Side-chain replacements in a nanobody against aspartyl-tRNA amidotransferase

The target was aspartyl-tRNA amidotransferase from Chloroflexota, possibly a single domain of it.

Target sequence: MALKDKIQENLWAATKRQEKTYVAILRLLLADIKNIEIAEHKPVDDTKVAEIINKQIRRHRESIEAFKQGNRSDLVSQEEAELKILMEFLPKQMSHDEIVAAAHQAIEIVGAKSPNDKGKVMSQLMPQLKGKADGREASDIVSQLLATI

Starting nanobody, numbered sequentially rather than by an antibody scheme: EVQLVESGGGLVRAGGSLRLSCAASLRSSYLEPLLMGWFRQDPGKEREFVAAILLSSGSTSYPDSVKGRFTISKDNARNAVYLQMNNLKPEDTAVYYCAVMVIGTKPRDFFDYWGQGTQVTVSS

Folding the sequences together gives this model.
């Protein structure tokens, strides 16, 4: 079952259970998917859906931080509930250690010798991580590894 | 926006059958119907759920009051759903409304758009 289909089936089940927040978040996710399908003139695959989910998760985490700074615990709780729902559909993610290992391999493959080589390393690394890891986390890891060469 | 056009209502004797139709007219390629359903209402009462279908898979849901007698079906090419009502009873008399859940709108409720309603009257 494609990930988009799983999202639709869970929306159906949540509708029957009258779970308004769950349905609302999945409808917004499907809207983002639809926008990309229109822009690219084709259906999205599971990799692209996972990228969309990861982007929404990052936006929710940023909102949570902003609301904490504003002492809005009511909005923090709402954002955390939405974040939890999004994470149910995220494909199995690479662990930090797995990302570090992939980054080491990418550094070795391109022969990186300094932080100036980050672009080469990221070009080698990112296709392997697509849909399985946060690109910002991977970028930070590469920067840290290159700084210790 | 979405416009829903219902048809097929009317007067029928108990034990008879009717087939309702509902076609969705979409103004934007960014709107996509996800779920369509039928509700019914007597004057002065709350709307009662009758049938729903998930347009992607064709999965259906019915309350016990109509299960086995009513069948919802879809035609995705026409953005339409149909309600086949068999073995009609006087208590099935109501205004029947079509409803749709779409993407591409700000979600506030489960169903975003409703039809005008079609009268079904079942005489004894």
């Amino acid at each position: 079952m494609a990930l988009k289909d799983k999202i639709q089936e869970n929306l159906w089940a949540a509708t029957k259970r009258q779970e308004k927040t769950y349905v609302a978040i999945l409808r917004l996710l499907l809207a983002d998917i639809k926008n990309i399908e229109i822009a690219e003139h084709k259906p999205v695959d599971d990799t692209k859906v996972a990228e969309i989910i990861n982007k929404q998760i990052r936006r929710h985490r940023e909102s949570i931080e902003a609301f904490k700074q504003g002492n809005r615990s009511d909005l923090v709780s709402q954002e955390e509930a939405e974040l939890k729902i999004l994470m149910e559909f995220l494909p199995k993610q690479m662990s930090h250690d797995e990302i570090v290992a992939a980054a080491h391999q990418a550094i070795e493959i391109v022969g990186a010798k300094s932080p100036n080589d980050k672009g080469k390393v990221m070009s080698q690394l990112m296709p392997q991580l697509k849909g399985k890891a946060d690109g910002r986390e991977a970028s930070d890891i590469v920067s840290q590894l290159l700084a210790t060469i | 926006e979405v416009q829903l056009v219902e048809s097929g209502g009317g007067l029928v004797r108990a034990g008879g059958s009717l087939r309702l139709s509902c076609a969705a007219s979409l103004r934007s390629s960014y709107l996509e119907p996800l779920l369509m359903g039928w509700f019914r209402q007597d004057p002065g009462k709350e709307r009662e759920f009758v049938a729903a279908i998930l347009l992607s898979s064709g999965s259906t849901s019915y309350p016990d009051s109509v299960k086995g007698r009513f069948t919802i079906s879809k035609d995705n090419a026409r953005n339409a759903v149909y309600l086949q009502m068999n073995n009609l009873k006087p208590e099935d008399t109501a205004v029947y409304y079509c409803a749709v859940m779409v993407i591409g709108t700000k979600p506030r409720d489960f169903f975003d758009y409703w039809g005008q309603g079609t009268q079904v009257t079942v005489s004894s």

All structures and effects on binding described here were computed predictions, and none was measured at the bench.

Mutant 1. Val102→Gln, in the nanobody's CDR3, was predicted to be strongly deleterious relative to the parent (the best design so far, here the starting one). Val102 had hydrogen-bonded to target Arg27 through its backbone, and the mutant could not be placed reliably. Glutamine has the same backbone groups, so that bond alone did not explain the loss.

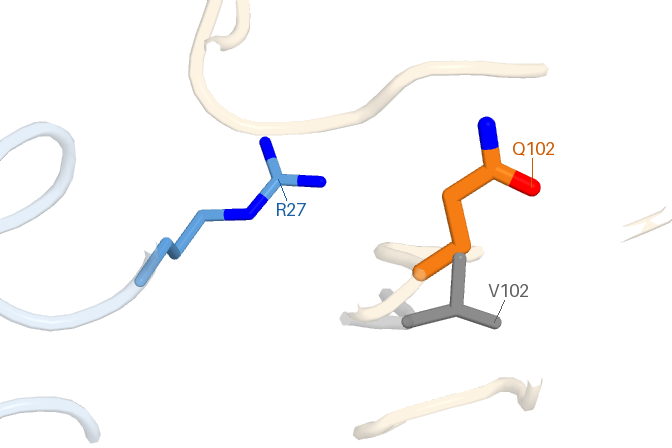
Val102→Gln near target Arg27, with the old side chain in gray, the new one in orange and the target in blue. These views use one predicted model apiece and draw its polar contacts as dashes; the text counts only contacts that most of the models share.

Mutant 2. With Leu34→Trp in CDR1, predicted affinity decreased sharply. Leucine had rested against target Leu30, whereas tryptophan lay against target Leu11 and Trp12. Binder Ser61 gained target Lys16, but binder Met101 lost target Val23. The indole may have been too bulky to fit without shifting its neighbours.

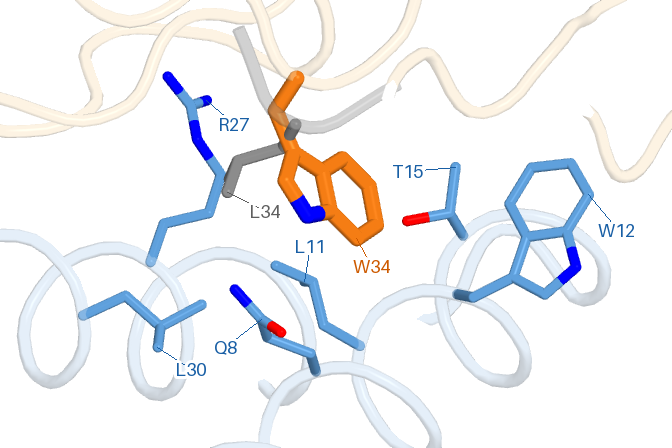
Leu34→Trp with target Leu11, Trp12 and Leu30.

Mutant 3. Phe110→Gln in CDR3 was predicted to be highly deleterious. The ring had contacted target Thr15, Gln18, Glu19, Lys20 and Val23, spanning a loop and its flanking helices. Without it, no dependable binding mode emerged, suggesting that a flexible amide could not substitute for a broad nonpolar surface.

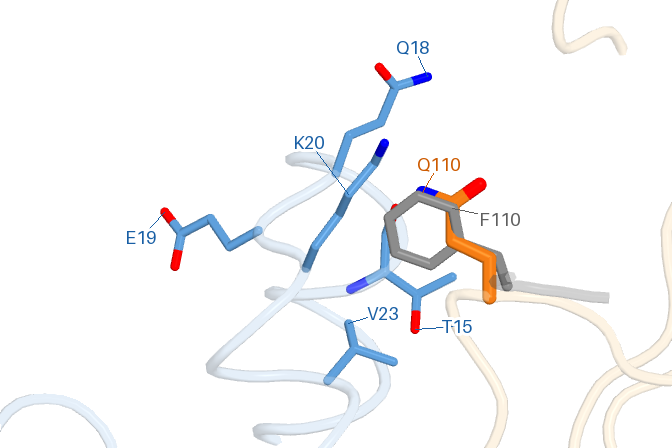
Phe110→Gln with target Thr15, Gln18, Glu19, Lys20 and Val23.

Mutant 4. Leu34→Pro caused a large decrease in predicted affinity. The parent's leucine had touched target Leu30, but the mutant's placement was uncertain. Proline's shorter reach or its constraint on the CDR1 backbone could have been responsible.

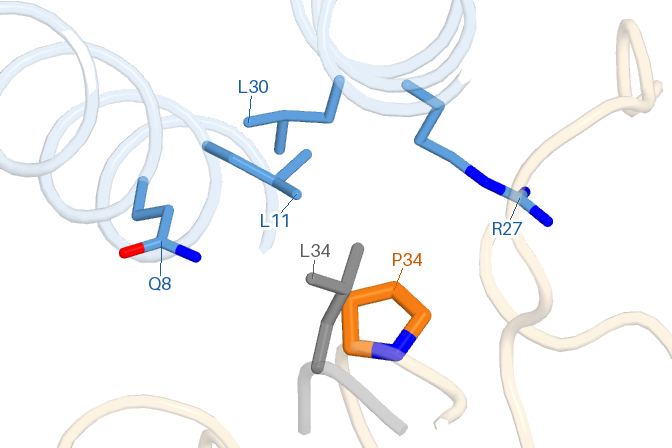
Leu34→Pro with target Gln8, Leu11, Arg27 and Leu30.

Mutant 5. Met101→Trp in CDR3 was predicted to be strongly deleterious. Methionine had fitted against target Val23 and Arg27, while tryptophan gave no trustworthy complex. A rigid double ring probably could not occupy a space suited to a slender chain.

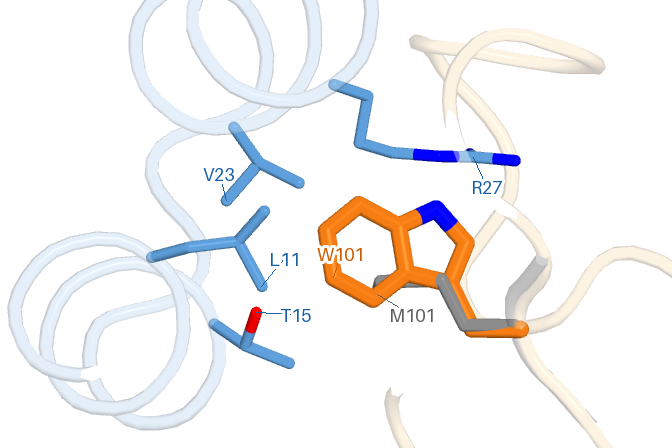
Met101→Trp overlaid on the parent's pose, with target Leu11, Thr15, Val23 and Arg27.

Mutant 6. For Leu34→Ser, predicted affinity fell steeply. Serine gave up the packing against target Leu30 and only grazed target Leu11. Binder Thr105 gained a hydrogen bond to target Arg27, but binder Met101 and Ile103 lost target Val23 and Lys34, respectively. Together, the three replacements suggested that position 34 needed a hydrophobic side chain of about leucine's size.

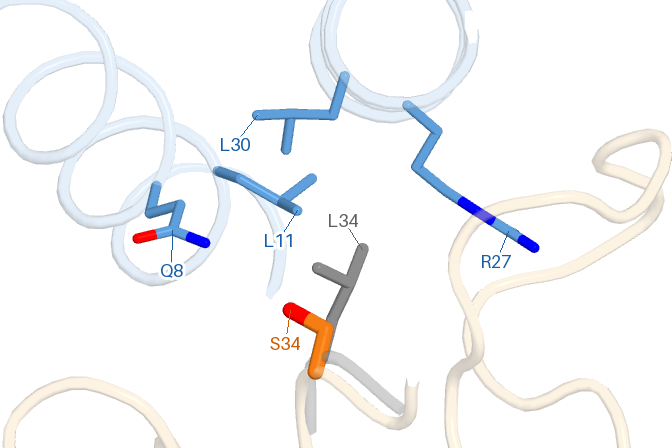
Leu34→Ser with target Gln8, Leu11, Arg27 and Leu30.

Mutant 7. Leu35→Ile in CDR1 was predicted to be beneficial. Leucine had contacted target Trp12, and isoleucine kept that contact while adding target Thr15, about one helical turn away. Moving the branch closer to the backbone apparently improved the fit without adding bulk. This mutant became the parent.

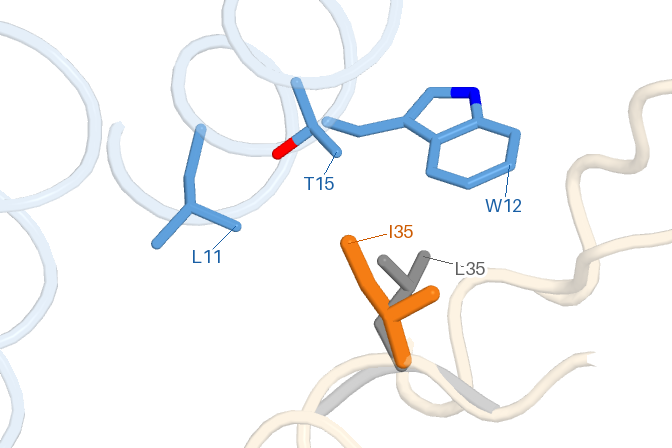
Leu35→Ile with target Leu11, Trp12 and Thr15.

Mutant 8. Met101→Tyr, made on the new parent, greatly decreased predicted affinity. Methionine's packing against target Val23 and Arg27 gave way to a poorly defined complex. As with tryptophan, an aromatic ring seemed to be a poor shape for this site.

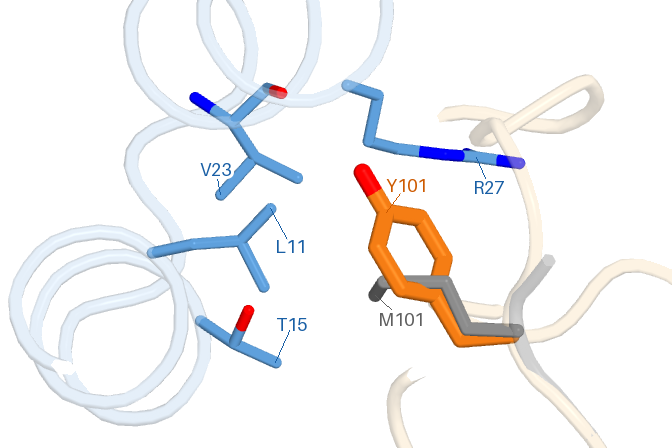
Met101→Tyr overlaid on the parent's pose, with target Leu11, Thr15, Val23 and Arg27.

Mutant 9. Asp112→Ser in CDR3 was predicted to be severely deleterious. Aspartate had formed a salt bridge with target Arg27, and the mutant had no well-determined position on the target. Serine is shorter and uncharged, so the missing charge pair was the likely cause.

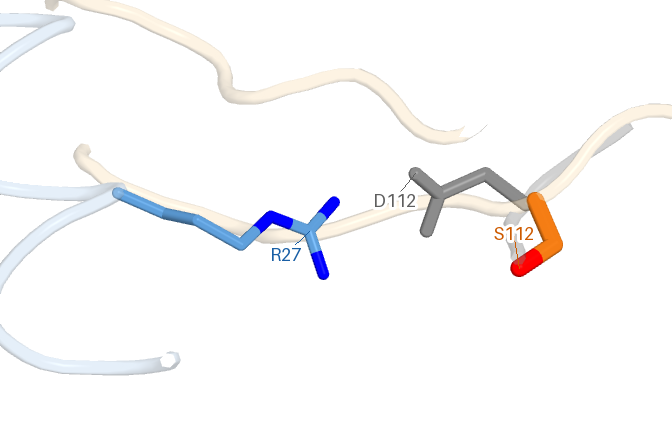
Asp112→Ser overlaid on the parent's pose, with target Arg27.

Mutant 10. With Met101→Leu, predicted affinity decreased substantially. Leucine retained target Arg27 but not Val23. Binder Tyr30, Leu34 and Ser57 also lost their respective contacts with target Asn35, Leu30 and Glu9. Hydrophobicity alone appeared insufficient, pointing to a need for methionine's long, unbranched shape.

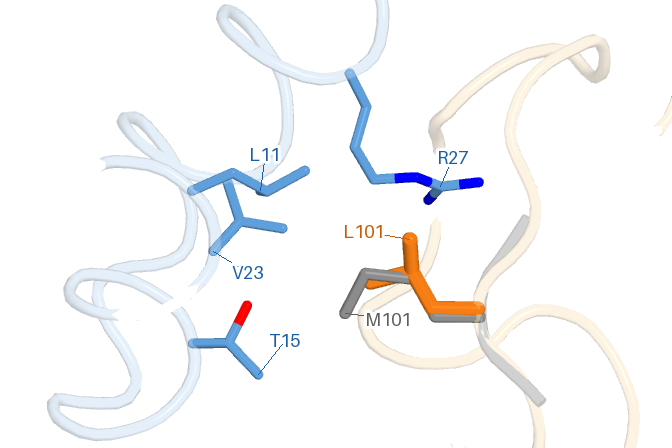
Met101→Leu with target Leu11, Thr15, Val23 and Arg27.

Mutant 11. Ser56→Asp in CDR2 was predicted to be strongly deleterious. Both residues hydrogen-bonded to target Gln8, but binder Tyr30 came away from target Asn35 and Ile38, and binder Leu34 from target Leu30. Repulsion from nearby target Asp5 may have shifted the nanobody, although the contacts did not establish this.

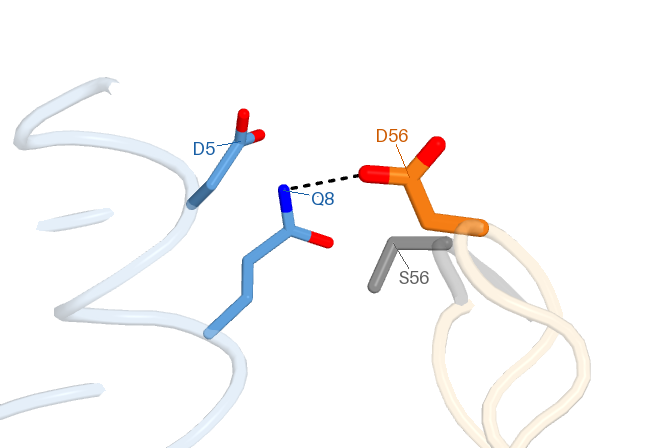
Ser56→Asp with target Asp5 and Gln8.

Mutant 12. Leu54→Lys in CDR2 brought a large drop in predicted affinity. Lysine preserved the contact with target Trp12 and added a salt bridge to target Glu9, while binder Met101 gained target Leu11. However, binder Ser57 lost its hydrogen bond to that glutamate, and binder Tyr30 and Leu34 lost target Asn35 and Leu30. The new charge pair apparently did not compensate for losing leucine's fit.

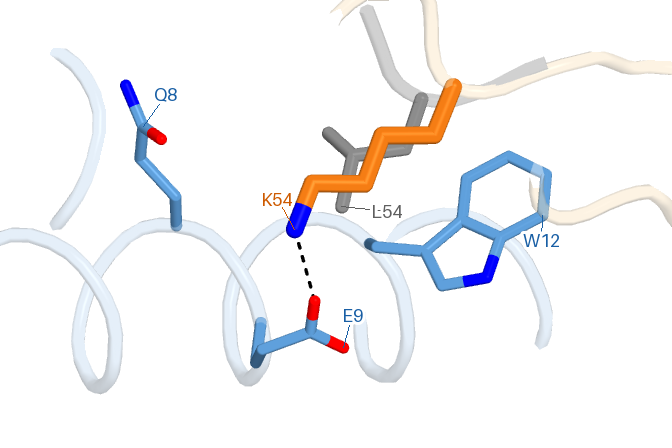
Leu54→Lys with target Gln8, Glu9 and Trp12.

Mutant 13. Thr60→Leu in CDR2 was predicted to be neutral. Either side chain only brushed target Trp12, so the added hydrophobic surface probably had little to bury against. The parent was kept.

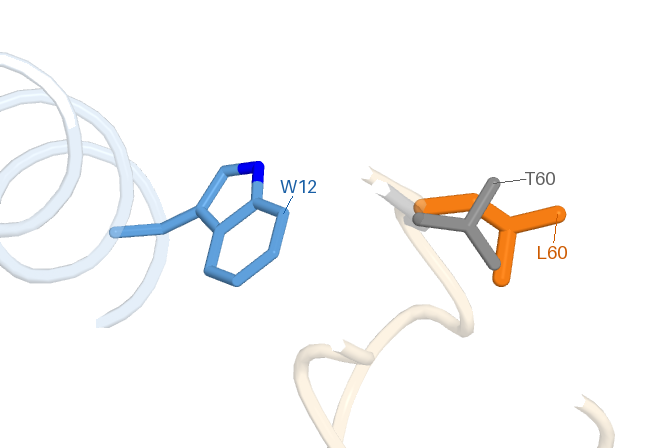
Thr60→Leu with target Trp12.

Mutant 14. With Ser29→Pro in CDR1, predicted affinity increased. Both residues made only marginal contact with target Lys34 and Ile38, and binder Tyr30 lost target Asn35, so the contacts did not explain the gain. Proline may have held the loop in a favorable shape. This mutant, carrying Pro29 and Ile35, became the parent.

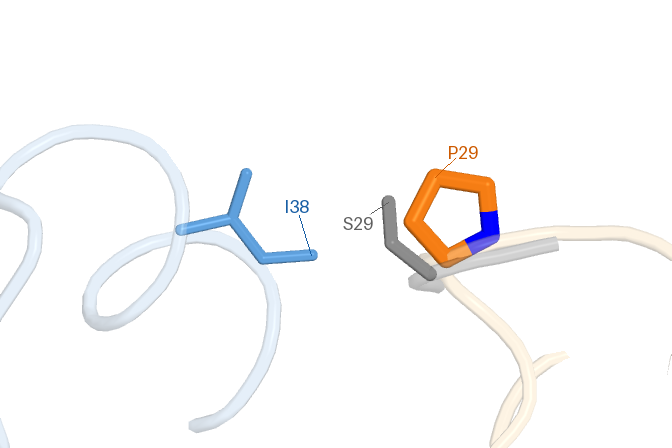
Ser29→Pro with target Ile38.

Mutant 15. Ser59→Phe in CDR2 left predicted affinity essentially unchanged. Serine had touched target Trp12, and phenylalanine touched target Glu9 as well. Setting a nonpolar ring beside a charged residue presumably offered little, and the replacement was not carried forward.

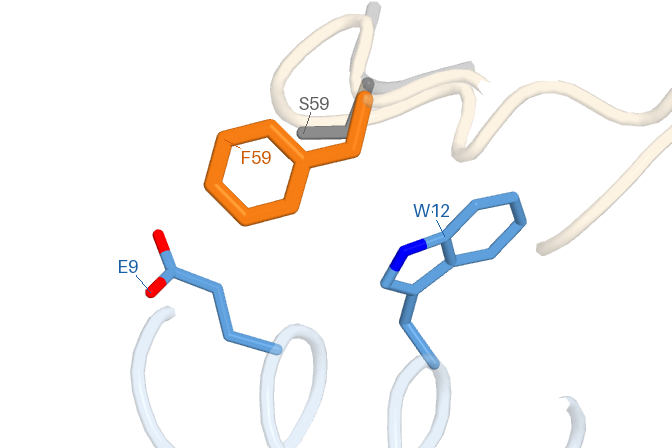
Ser59→Phe with target Glu9 and Trp12.

Mutant 16. Leu54→Ile was predicted to be highly deleterious. Isoleucine kept target Trp12 and added target Glu9. Binder Phe49 and Phe111 also reached that tryptophan, while binder Ser59 left it to hydrogen-bond with the glutamate. Meanwhile, binder Ile35 lost target Thr15 and binder Met101 lost target Val23. Altered branching seemed to have rearranged the interface at the expense of more valuable packing.

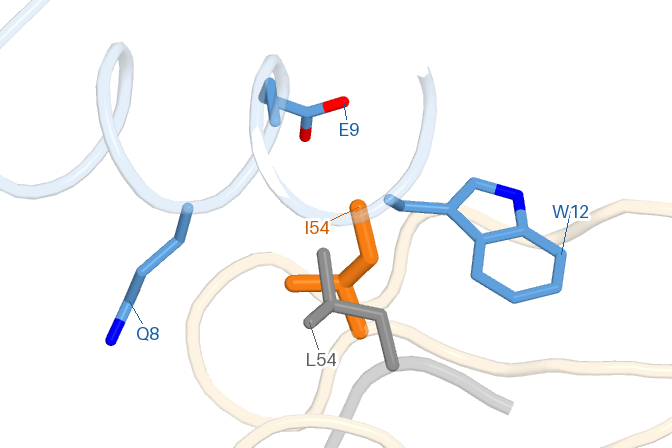
Leu54→Ile with target Gln8, Glu9 and Trp12.

Mutant 17. After Phe110→Pro, predicted affinity decreased sharply. The ring's broad contact with target Thr15, Gln18, Glu19, Lys20 and Val23 shrank to a faint touch on target Thr15 and Arg27. Binder Tyr30 regained target Asn35, but binder Met101 lost target Val23. Like glutamine, proline probably could not cover this patch.

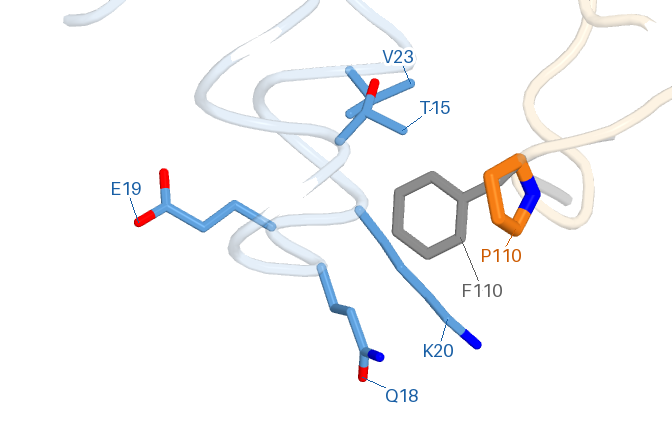
Phe110→Pro with target Thr15, Gln18, Glu19, Lys20 and Val23.

Mutant 18. Tyr30→Gln in CDR1 was predicted to be neutral. Glutamine lay against target Ile38 as tyrosine had, suggesting that this contact did not require a ring. The parent was retained.

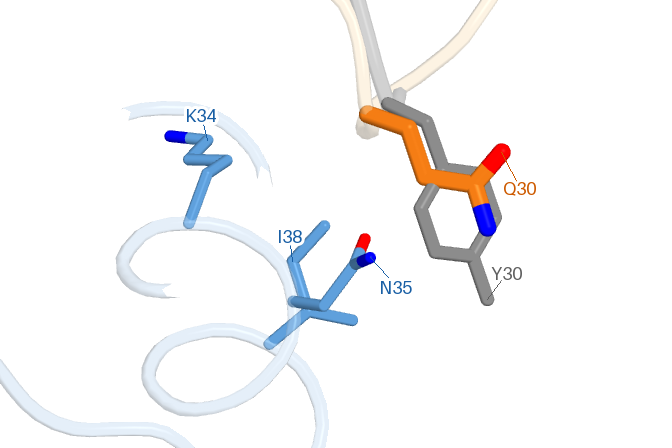
Tyr30→Gln with target Lys34, Asn35 and Ile38.

The best design overall was Ser29→Pro + Leu35→Ile, with a confidently modelled interface and much higher predicted affinity than the starting nanobody.

Final sequence: EVQLVESGGGLVRAGGSLRLSCAASLRSPYLEPLIMGWFRQDPGKEREFVAAILLSSGSTSYPDSVKGRFTISKDNARNAVYLQMNNLKPEDTAVYYCAVMVIGTKPRDFFDYWGQGTQVTVSS

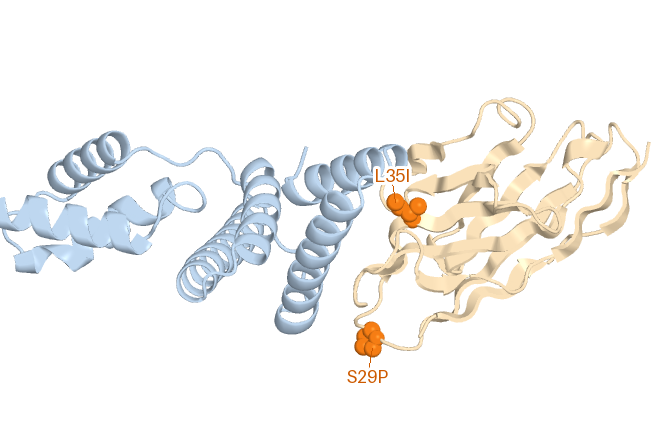
The final complex, with the target in pale blue, the nanobody in pale orange and its Pro29 and Ile35 side chains as orange spheres.

The predictions favored a CDR3 organized around target Arg27, with a salt bridge from binder Asp112 and backbone hydrogen bonds from binder Val102 and Asp109. Alongside these, they favored unbranched Met101 against target Thr15, Val23 and Arg27, and aromatic Phe110 across the target's Gln18–Lys20 loop and adjoining helices. Binder Ile103 and Pro107 added packing but were never varied.

In CDR1 and CDR2, the predictions favored aliphatic side chains of particular shapes: Leu34 against target Leu11 and Leu30, Ile35 against target Leu11, Trp12 and Thr15, and Leu54 against target Trp12. Leucine and isoleucine were not interchangeable, since the same swap helped at binder position 35 and hurt greatly at 54. Proline was preferred to serine at binder position 29, perhaps for loop shape, while positions 30, 59 and 60 each tolerated the one replacement tried.

The binder changes disfavored by the predictions were removing the charge at 112 or the aromatic ring at 110, placing rings or branches at 101, putting glutamine at 102, departing from leucine at 34 or 54, and adding an acid at 56. New contacts, even a salt bridge, did not raise predicted affinity when the packing of binder Leu34 on target Leu30, or of binder Met101 on target Val23, was lost in exchange.